# Exploring a minibinder's interface with TnpB

Our target is the bacterial IS66 family insertion sequence element accessory protein TnpB.

Target sequence: MIQVPAQASVFVMHESVSFRNGIDGLAAVARVVLGQVPMSGAFFVFRNRGRHMLRILYYDGGGFWLCTRRLSKGRFSNWPTGDGTQPCSPLLARDLQVLIWGGDPSSCSFPELWRKIA

Starting minibinder: SITIDNPNAKLYKSEKPGYYTLVVKFPKGEIPVFKAKDKKGDEIELVNAAYDDDDQDDIIIYKGKKYKIIDEVQSLSKSGEYTYIFNVKKI

This is the structural model for those sequences.
């Protein structure tokens, strides 16, 4: 289970992005496209164009982390799309857990790795 | 595929048989560059970029051996040091 603070701000980008963009590229997307502050401590969630990969970008005070979840089968199909007026949707931390589990939970221990690094 | 031939890359054995962690650290001021092949087979460089299997398969080639990417974590420290961490399965 991924450990996101209950009071954390979480923003999920509606449009898919190329994951050839690393930390710098996705931080730029958060600032320029989402209008957010990448170093705010908020969690920014992205889906790739193939809709089978999810990434979470956040700043923990000592640096940026970019964590990737790849589905073995299927796609992230129930992605927030809003009503077309905003580029992202805010989520509660618990809703992020549901979004992350939209695929195969048998993948590597992503939450443990993320906690250990963070 | 991504070919990791960086001299500072280190491979660690996981508790699960056949699973490894490949860590590639870049010193301050160094922009990450990885040699890769796209799905058409063309050689490309991933400059300051991450794995995306829209563009290439989920394979790492390290010291002549193939590994399937399970997970990837990147970090960028406040001082400007990049680290790439690939959780992989040997194939």
């Amino acid at each position: 289970m991924i450990q996101v603070p209950a009071q954390a701000s979480v923003f999920v980008m509606h449009e898919s992005v190329s994951f050839r963009n690393g930390i710098d590229g996705l931080a730029a997307v958060a600032r320029v496209v989402l209008g957010q502050v990448p170093m705010s401590g908020a969690f920014f969630v992205f889906r790739n164009r193939g809709r089978h990969m999810l990434r979470i970008l956040y700043y923990d005070g000592g640096g940026f982390w970019l964590c990737t979840r790849r589905l073995s089968k299927g796609r992230f199909s129930n992605w927030p799309t809003g009503d077309g007026t905003q580029p992202c949707s805010p989520l509660l931390a618990r809703d992020l857990q549901v979004l992350i589990w939209g695929g195969d939970p048998s993948s590597c221990s992503f939450p443990e790795l993320w906690r250990k690094i963070a | 595929s991504i070919t990791i031939d960086n001299p500072n890359a280190k491979l660690y054995k996981s508790e699960k048989p056949g699973y490894y962690t490949l860590v590639v650290k870049f010193p301050k001021g160094e922009i990450p560059v990885f040699k890769a092949k796209d799905k058409k087979g063309d050689e490309i460089e991933l400059v300051n970029a991450a794995y995306d299997d829209d563009d290439q398969d989920d394979i790492i080639i390290y010291k002549g051996k193939k590994y399937k990417i399970i997970d990837e974590v990147q970090s960028l420290s406040k001082s400007g040091e990049y680290t790439y961490i690939f959780n992989v399965k040997k194939i």

Every structure and binding outcome here is a computed prediction, not a measurement.

## 1. Positions 74 and 76

We begin by mutating the binder: Q to A at position 74 and L to V at position 76. Against the starting design, our first incumbent, predicted binding is worse. Both positions keep their backbone hydrogen bonds, and valine still touches target I23. Alanine, however, gives up glutamine's hydrogen bond to the I23 backbone and its packing against target I23 and L66. That may be the cost, though we cannot separate the mutations.

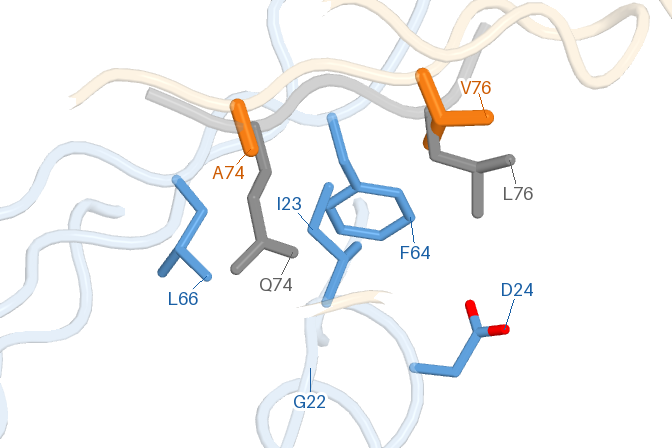
Q to A at position 74 and L to V at position 76, old side chains gray and new orange, with target I23, F64 and L66 in blue. The close-ups each come from a single predicted structure, whose polar contacts are dashed; the text follows the consensus of the predictions, so the two can differ.

## 2. Positions 72 and 73

Take E to V at position 72 and V to S at position 73. One would expect far weaker binding than the incumbent's. The binder can no longer be placed reliably, so we reason from the old contacts. Valine cannot replace the salt bridge to target R55, and serine offers less surface to target W65 and C67.

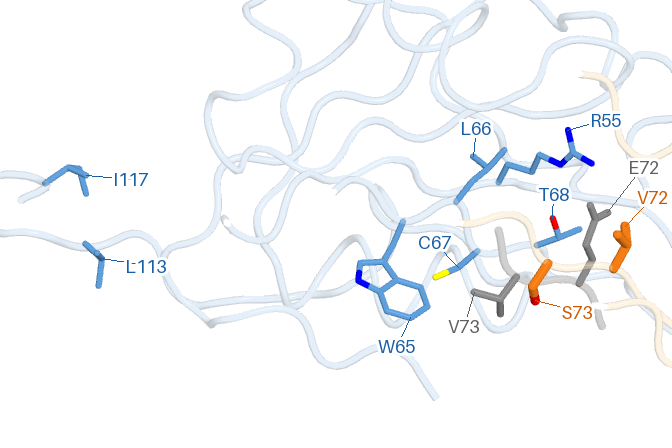
E to V at position 72 and V to S at position 73, near target R55, W65 and C67.

## 3. Position 72

In this model, E to Y at position 72 appears to leave the binder far worse at binding. No dependable complex emerges. Tyrosine could still offer backbone hydrogen bonds to target T68, which suggests that glutamate's charge or fit beside target R55 matters.

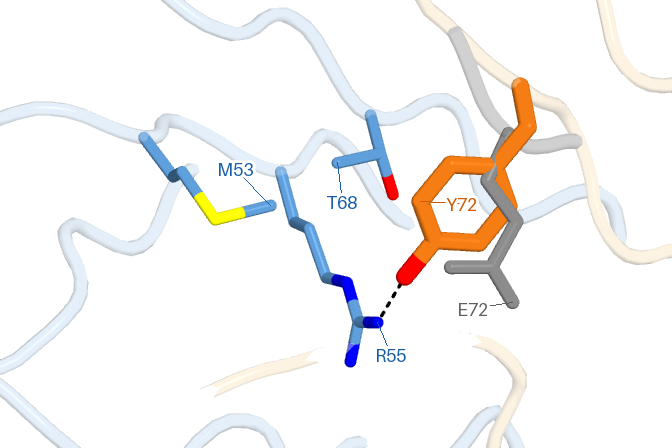
E to Y at position 72, near target M53, R55 and T68.

## 4. Positions 51 and 77

Next come Y to F at position 51 and S to L at position 77. The prediction against the incumbent: far better. Position 51 keeps its backbone hydrogen bond to target R55 but loses its hydrogen bond to target R70 and its packing on M53. Position 77 only grazes target G62 and G63, before and after.

Elsewhere, binder D57 gains a salt bridge to target R20, and binder D54 and I70 gain hydrogen bonds to target N48 and R70, respectively. Binder D58 loses its salt bridge, and Q74 its hydrogen bond to target I23. Perhaps the acidic loop settles more favorably, but neither mutation earns the credit alone. We carry both forward.

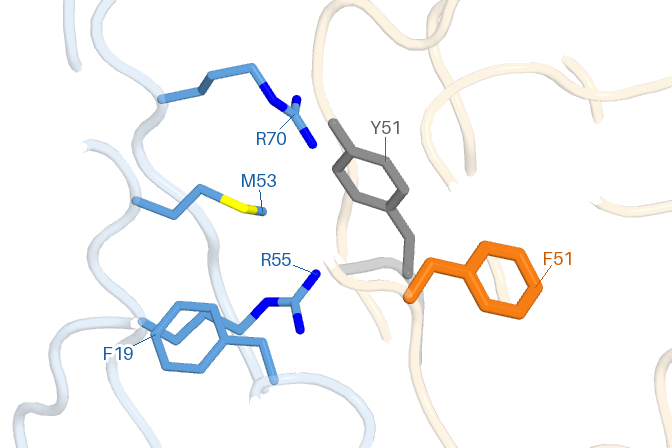
Y to F at position 51, near target M53, R55 and R70.

## 5. Position 73

With V to D at position 73, we would expect a far weaker grip than the new incumbent's. Valine rests against target W65, whereas the variant has no convincing placement. Burying a charge against that aromatic ring is probably costly.

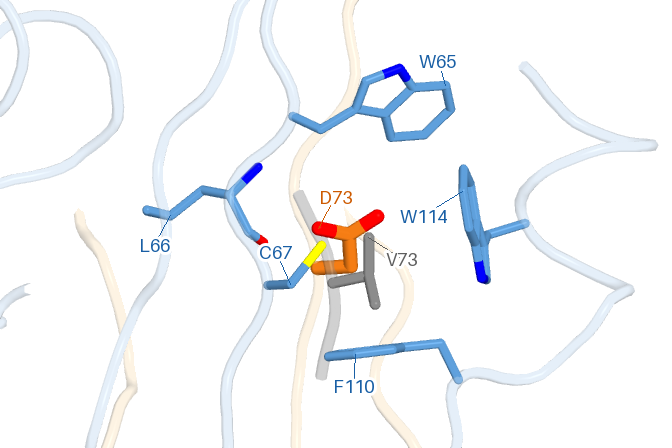
V to D at position 73, overlaid on the earlier design's pose, near target W65 and C67.

## 6. Positions 48 and 53

Together, N to D at position 48 and D to S at position 53 appear to make modelled binding much worse. The complex becomes uncertain. Binder N48 hydrogen-bonds to target D24, which aspartate would likely repel. Serine, meanwhile, cannot reproduce binder D53's salt bridge to target R70.

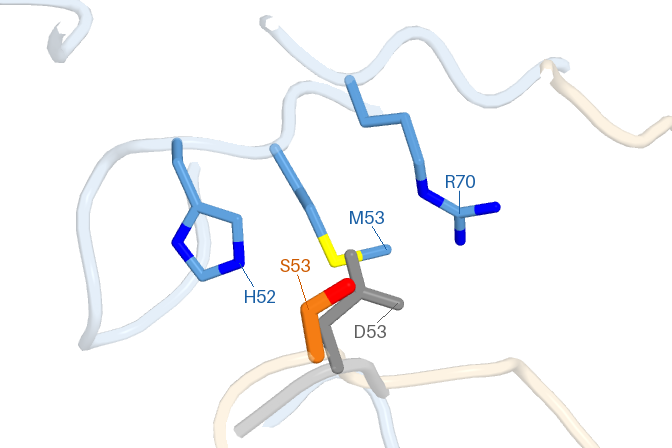
D to S at position 53, near target H52, M53 and R70.

## 7. Positions 50 and 76

Now consider A to D at position 50 and L to V at position 76. Predicted binding falls far below the incumbent's, with no trustworthy arrangement. Binder A50 pairs backbone to backbone with target R20, where aspartate may fit poorly. Shortening binder L76 could also alter its packing against target I23.

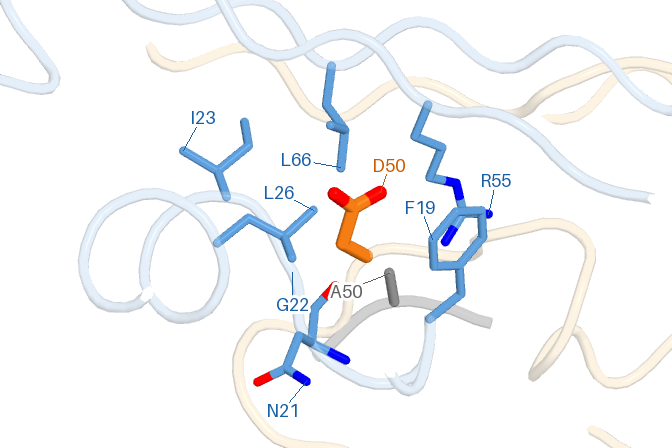
A to D at position 50, overlaid on the earlier design's pose, near target F19, N21 and G22.

## 8. Position 49

For A to F at position 49, one would expect much weaker binding. Alanine only brushes target R20, while phenylalanine packs against it. But notice that binder L46 and D55 lose their own packing on that arginine, and binder D54 loses its hydrogen bond to target R49. The ring seems to displace more useful contacts.

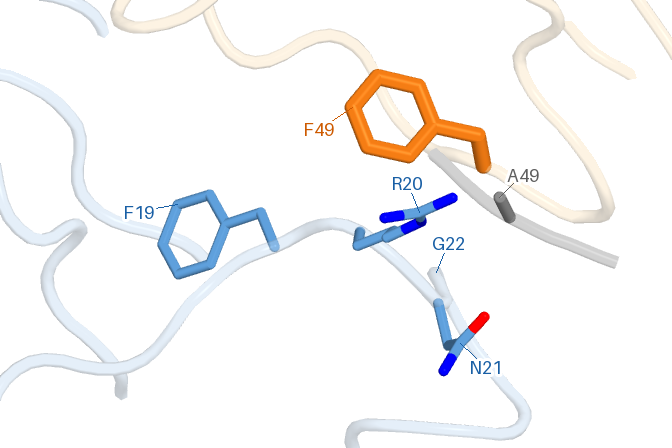
A to F at position 49, near target R20 and G22.

## 9. Positions 53 and 85

In the model, D to F at position 53 and I to F at position 85 leave binding far poorer. Placement is unresolved. Binder I85 has no steady target contact, so suspicion falls on losing D53's polar links to target H52 and R70. We cannot exclude an effect of position 85 on the fold.

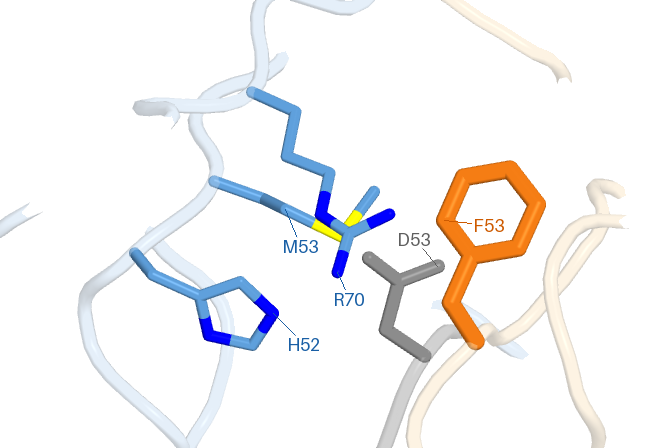
D to F at position 53, near target H52, M53 and R70.

## 10. Positions 69 and 74

Here we have I to V at position 69 and Q to L at position 74. The computed verdict: far worse, without a reliable complex. In the incumbent, I69 scarcely reaches target R70, and Q74 meets target L66 through packing and backbone pairing. Leucine could plausibly do both, so the contacts don't explain this result.

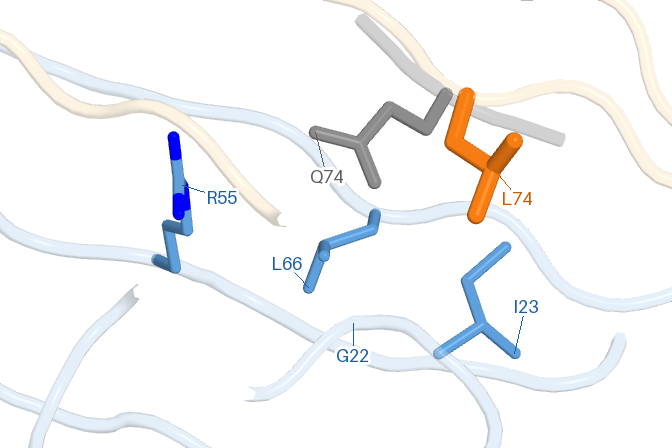
Q to L at position 74, overlaid on the earlier design's pose, near target I23 and L66.

## 11. Positions 50 and 51

Combine A to Q at position 50 with F to E at position 51, and expected binding is far weaker. The binder shifts, trading these positions' backbone hydrogen bonds for Q50 packing on target R55 and an E51 salt bridge to target R20. Binder L46, N48 and D52 also lose contacts. The new salt bridge apparently cannot repay that disruption.

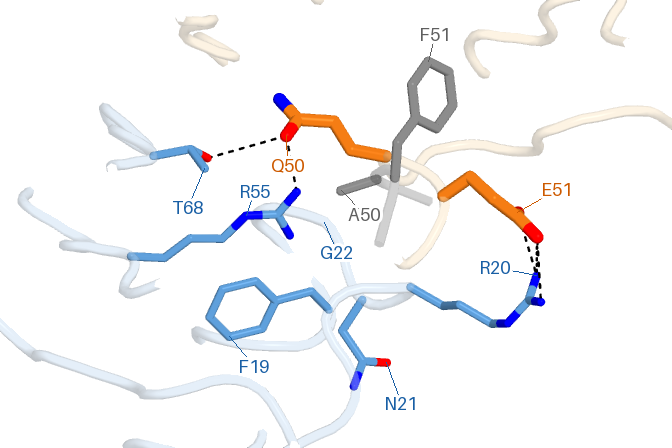
A to Q at position 50 and F to E at position 51, near target R20 and R55.

## 12. Positions 37 and 50

As modelled, K to R at position 37 and A to D at position 50 appear to weaken binding sharply. No clear pose remains. Binder K37 only skims target R20, while A50 bonds to its backbone. Aspartate at 50 is again suspect, though we have not seen it alone.

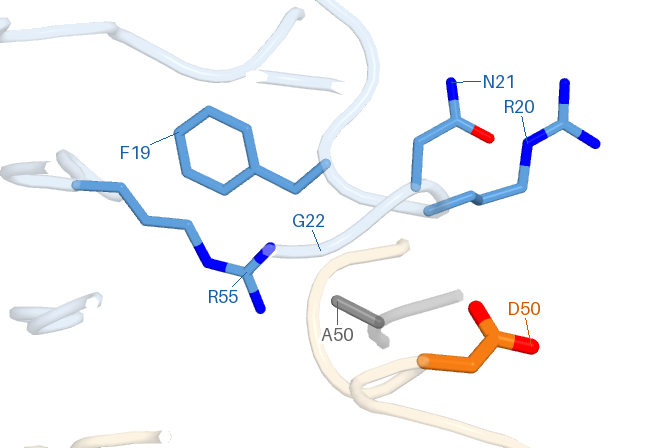
A to D at position 50, near target F19, R20 and R55.

## 13. Position 73

We turn to V to T at position 73. Against the incumbent, predicted binding is better. Both side chains lie against target W65, so the contacts don't explain the gain. Threonine keeps valine's branched shape and stays uncharged, which may be why it fits where aspartate does not. This design becomes the incumbent.

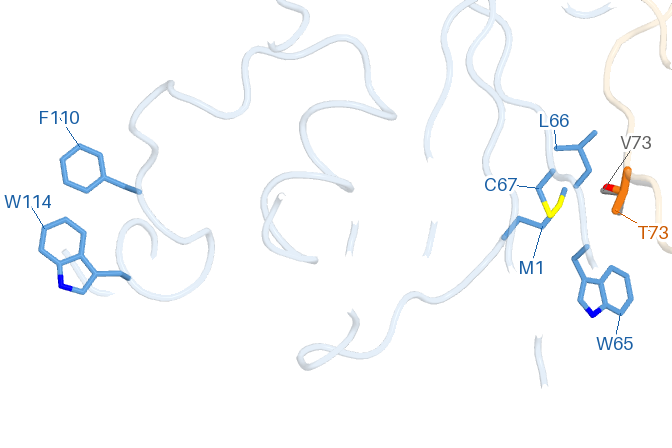
V to T at position 73, near target W65, C67 and W114.

## 14. Positions 76 and 77

With L to D at position 76 and L to S at position 77, one would expect much looser binding. The binder's placement is doubtful. Aspartate puts a charge where leucine covered the hydrophobic target I23, a likely penalty. Serine also undoes a mutation from design 4, so either could contribute.

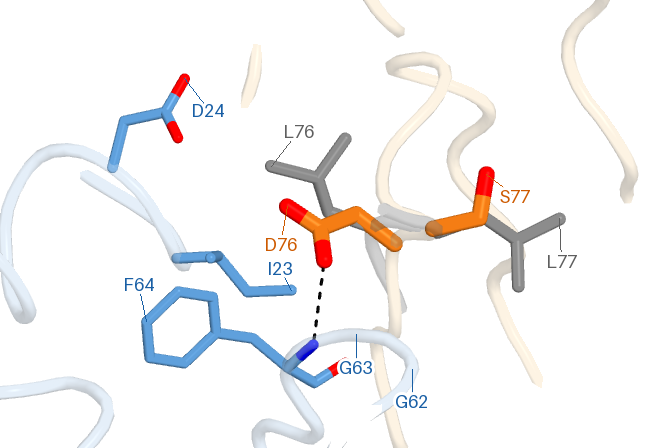
L to D at position 76 and L to S at position 77, near target I23, G63 and F64.

## 15. Position 72

In this model, E to H at position 72 makes for a far poorer binder. We get no credible complex. The incumbent's glutamate forms salt bridges with both target R55 and R70, and histidine lacks the negative charge that this site seems to need.

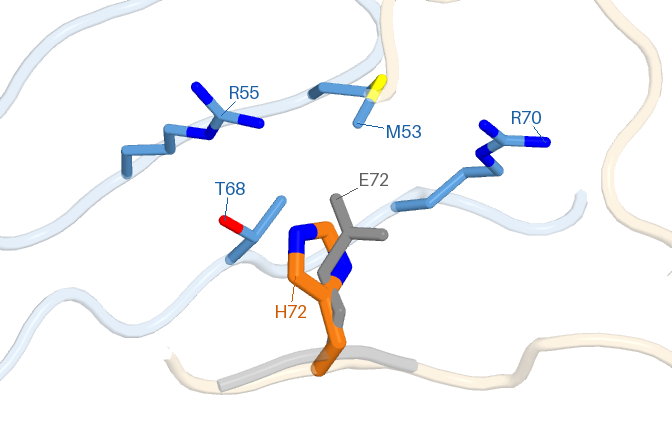
E to H at position 72, near target R55, T68 and R70.

## 16. Positions 48 and 52

Take N to Y at position 48 and D to Y at position 52. The prediction is far worse than the incumbent's, and the geometry is uncertain. Binder N48 hydrogen-bonds to target D24, and binder D52 to the target's F19 backbone and N48. Bulky rings probably cannot reproduce these close polar contacts.

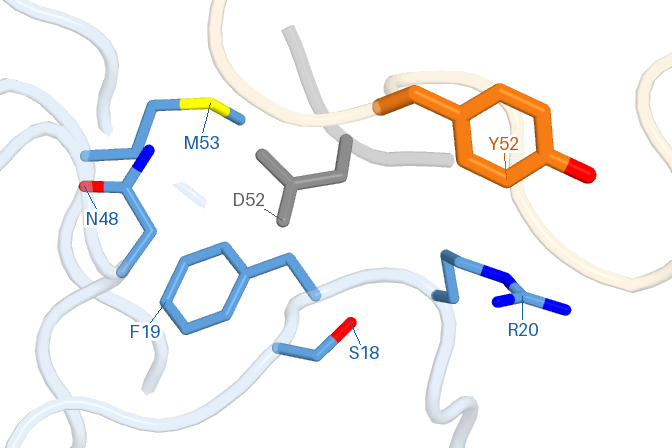
D to Y at position 52, near target F19, R20 and N48.

## 17. Positions 46 and 72

Given L to Y at position 46 and E to F at position 72, we would expect far weaker binding. The model finds no convincing fit. Tyrosine may disturb leucine's packing on target R20, while phenylalanine removes the charge facing target R55 and R70.

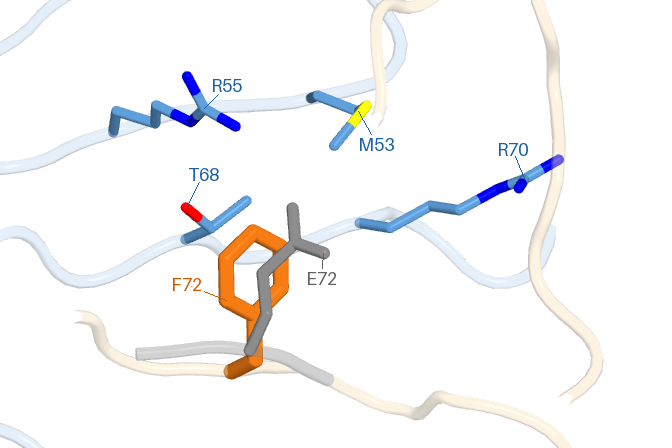
E to F at position 72, near target R55, T68 and R70.

## What this target wants

The best overall is design 13, predicted to bind far better than the start, with a confidently modelled interface. It carries Y to F at position 51, V to T at position 73 and S to L at position 77.

Final sequence: SITIDNPNAKLYKSEKPGYYTLVVKFPKGEIPVFKAKDKKGDEIELVNAAFDDDDQDDIIIYKGKKYKIIDETQSLLKSGEYTYIFNVKKI

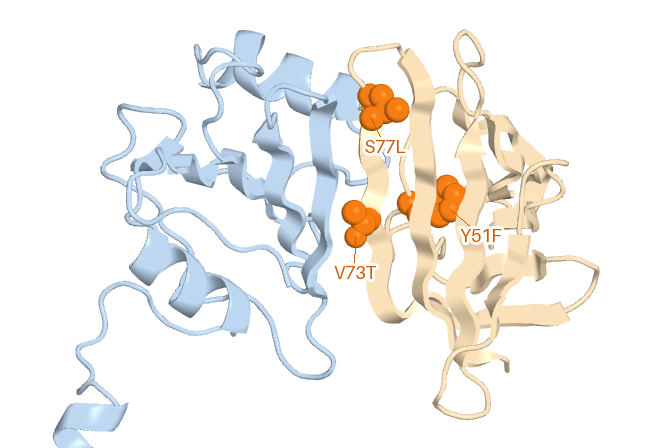
The final complex, target pale blue and binder pale orange, with side chains that differ from the start as orange spheres.

The predictions favor a binder whose backbone at positions 72, 74, 76 and 78 pairs with target T68, L66, F64 and G62. Along that stretch, they favor glutamate at 72 for target R55 and R70, and a small, branched, uncharged residue at 73 for target W65. Keeping binder Q74 and the hydrophobic L76 also looks preferable, though that evidence comes from paired mutations.

They also favor a polar, acidic binder loop: N48 meets target D24, D52 meets target F19 and N48, D53 meets target H52 and R70, and D55 and D57 meet target R20. Alanine suits binder positions 49 and 50, and F51 and L77 are supported as a pair.

What should we avoid? The predictions argue against removing the acid at 72, crowding the loop with bulky residues, and placing charge against the target's hydrophobic surface.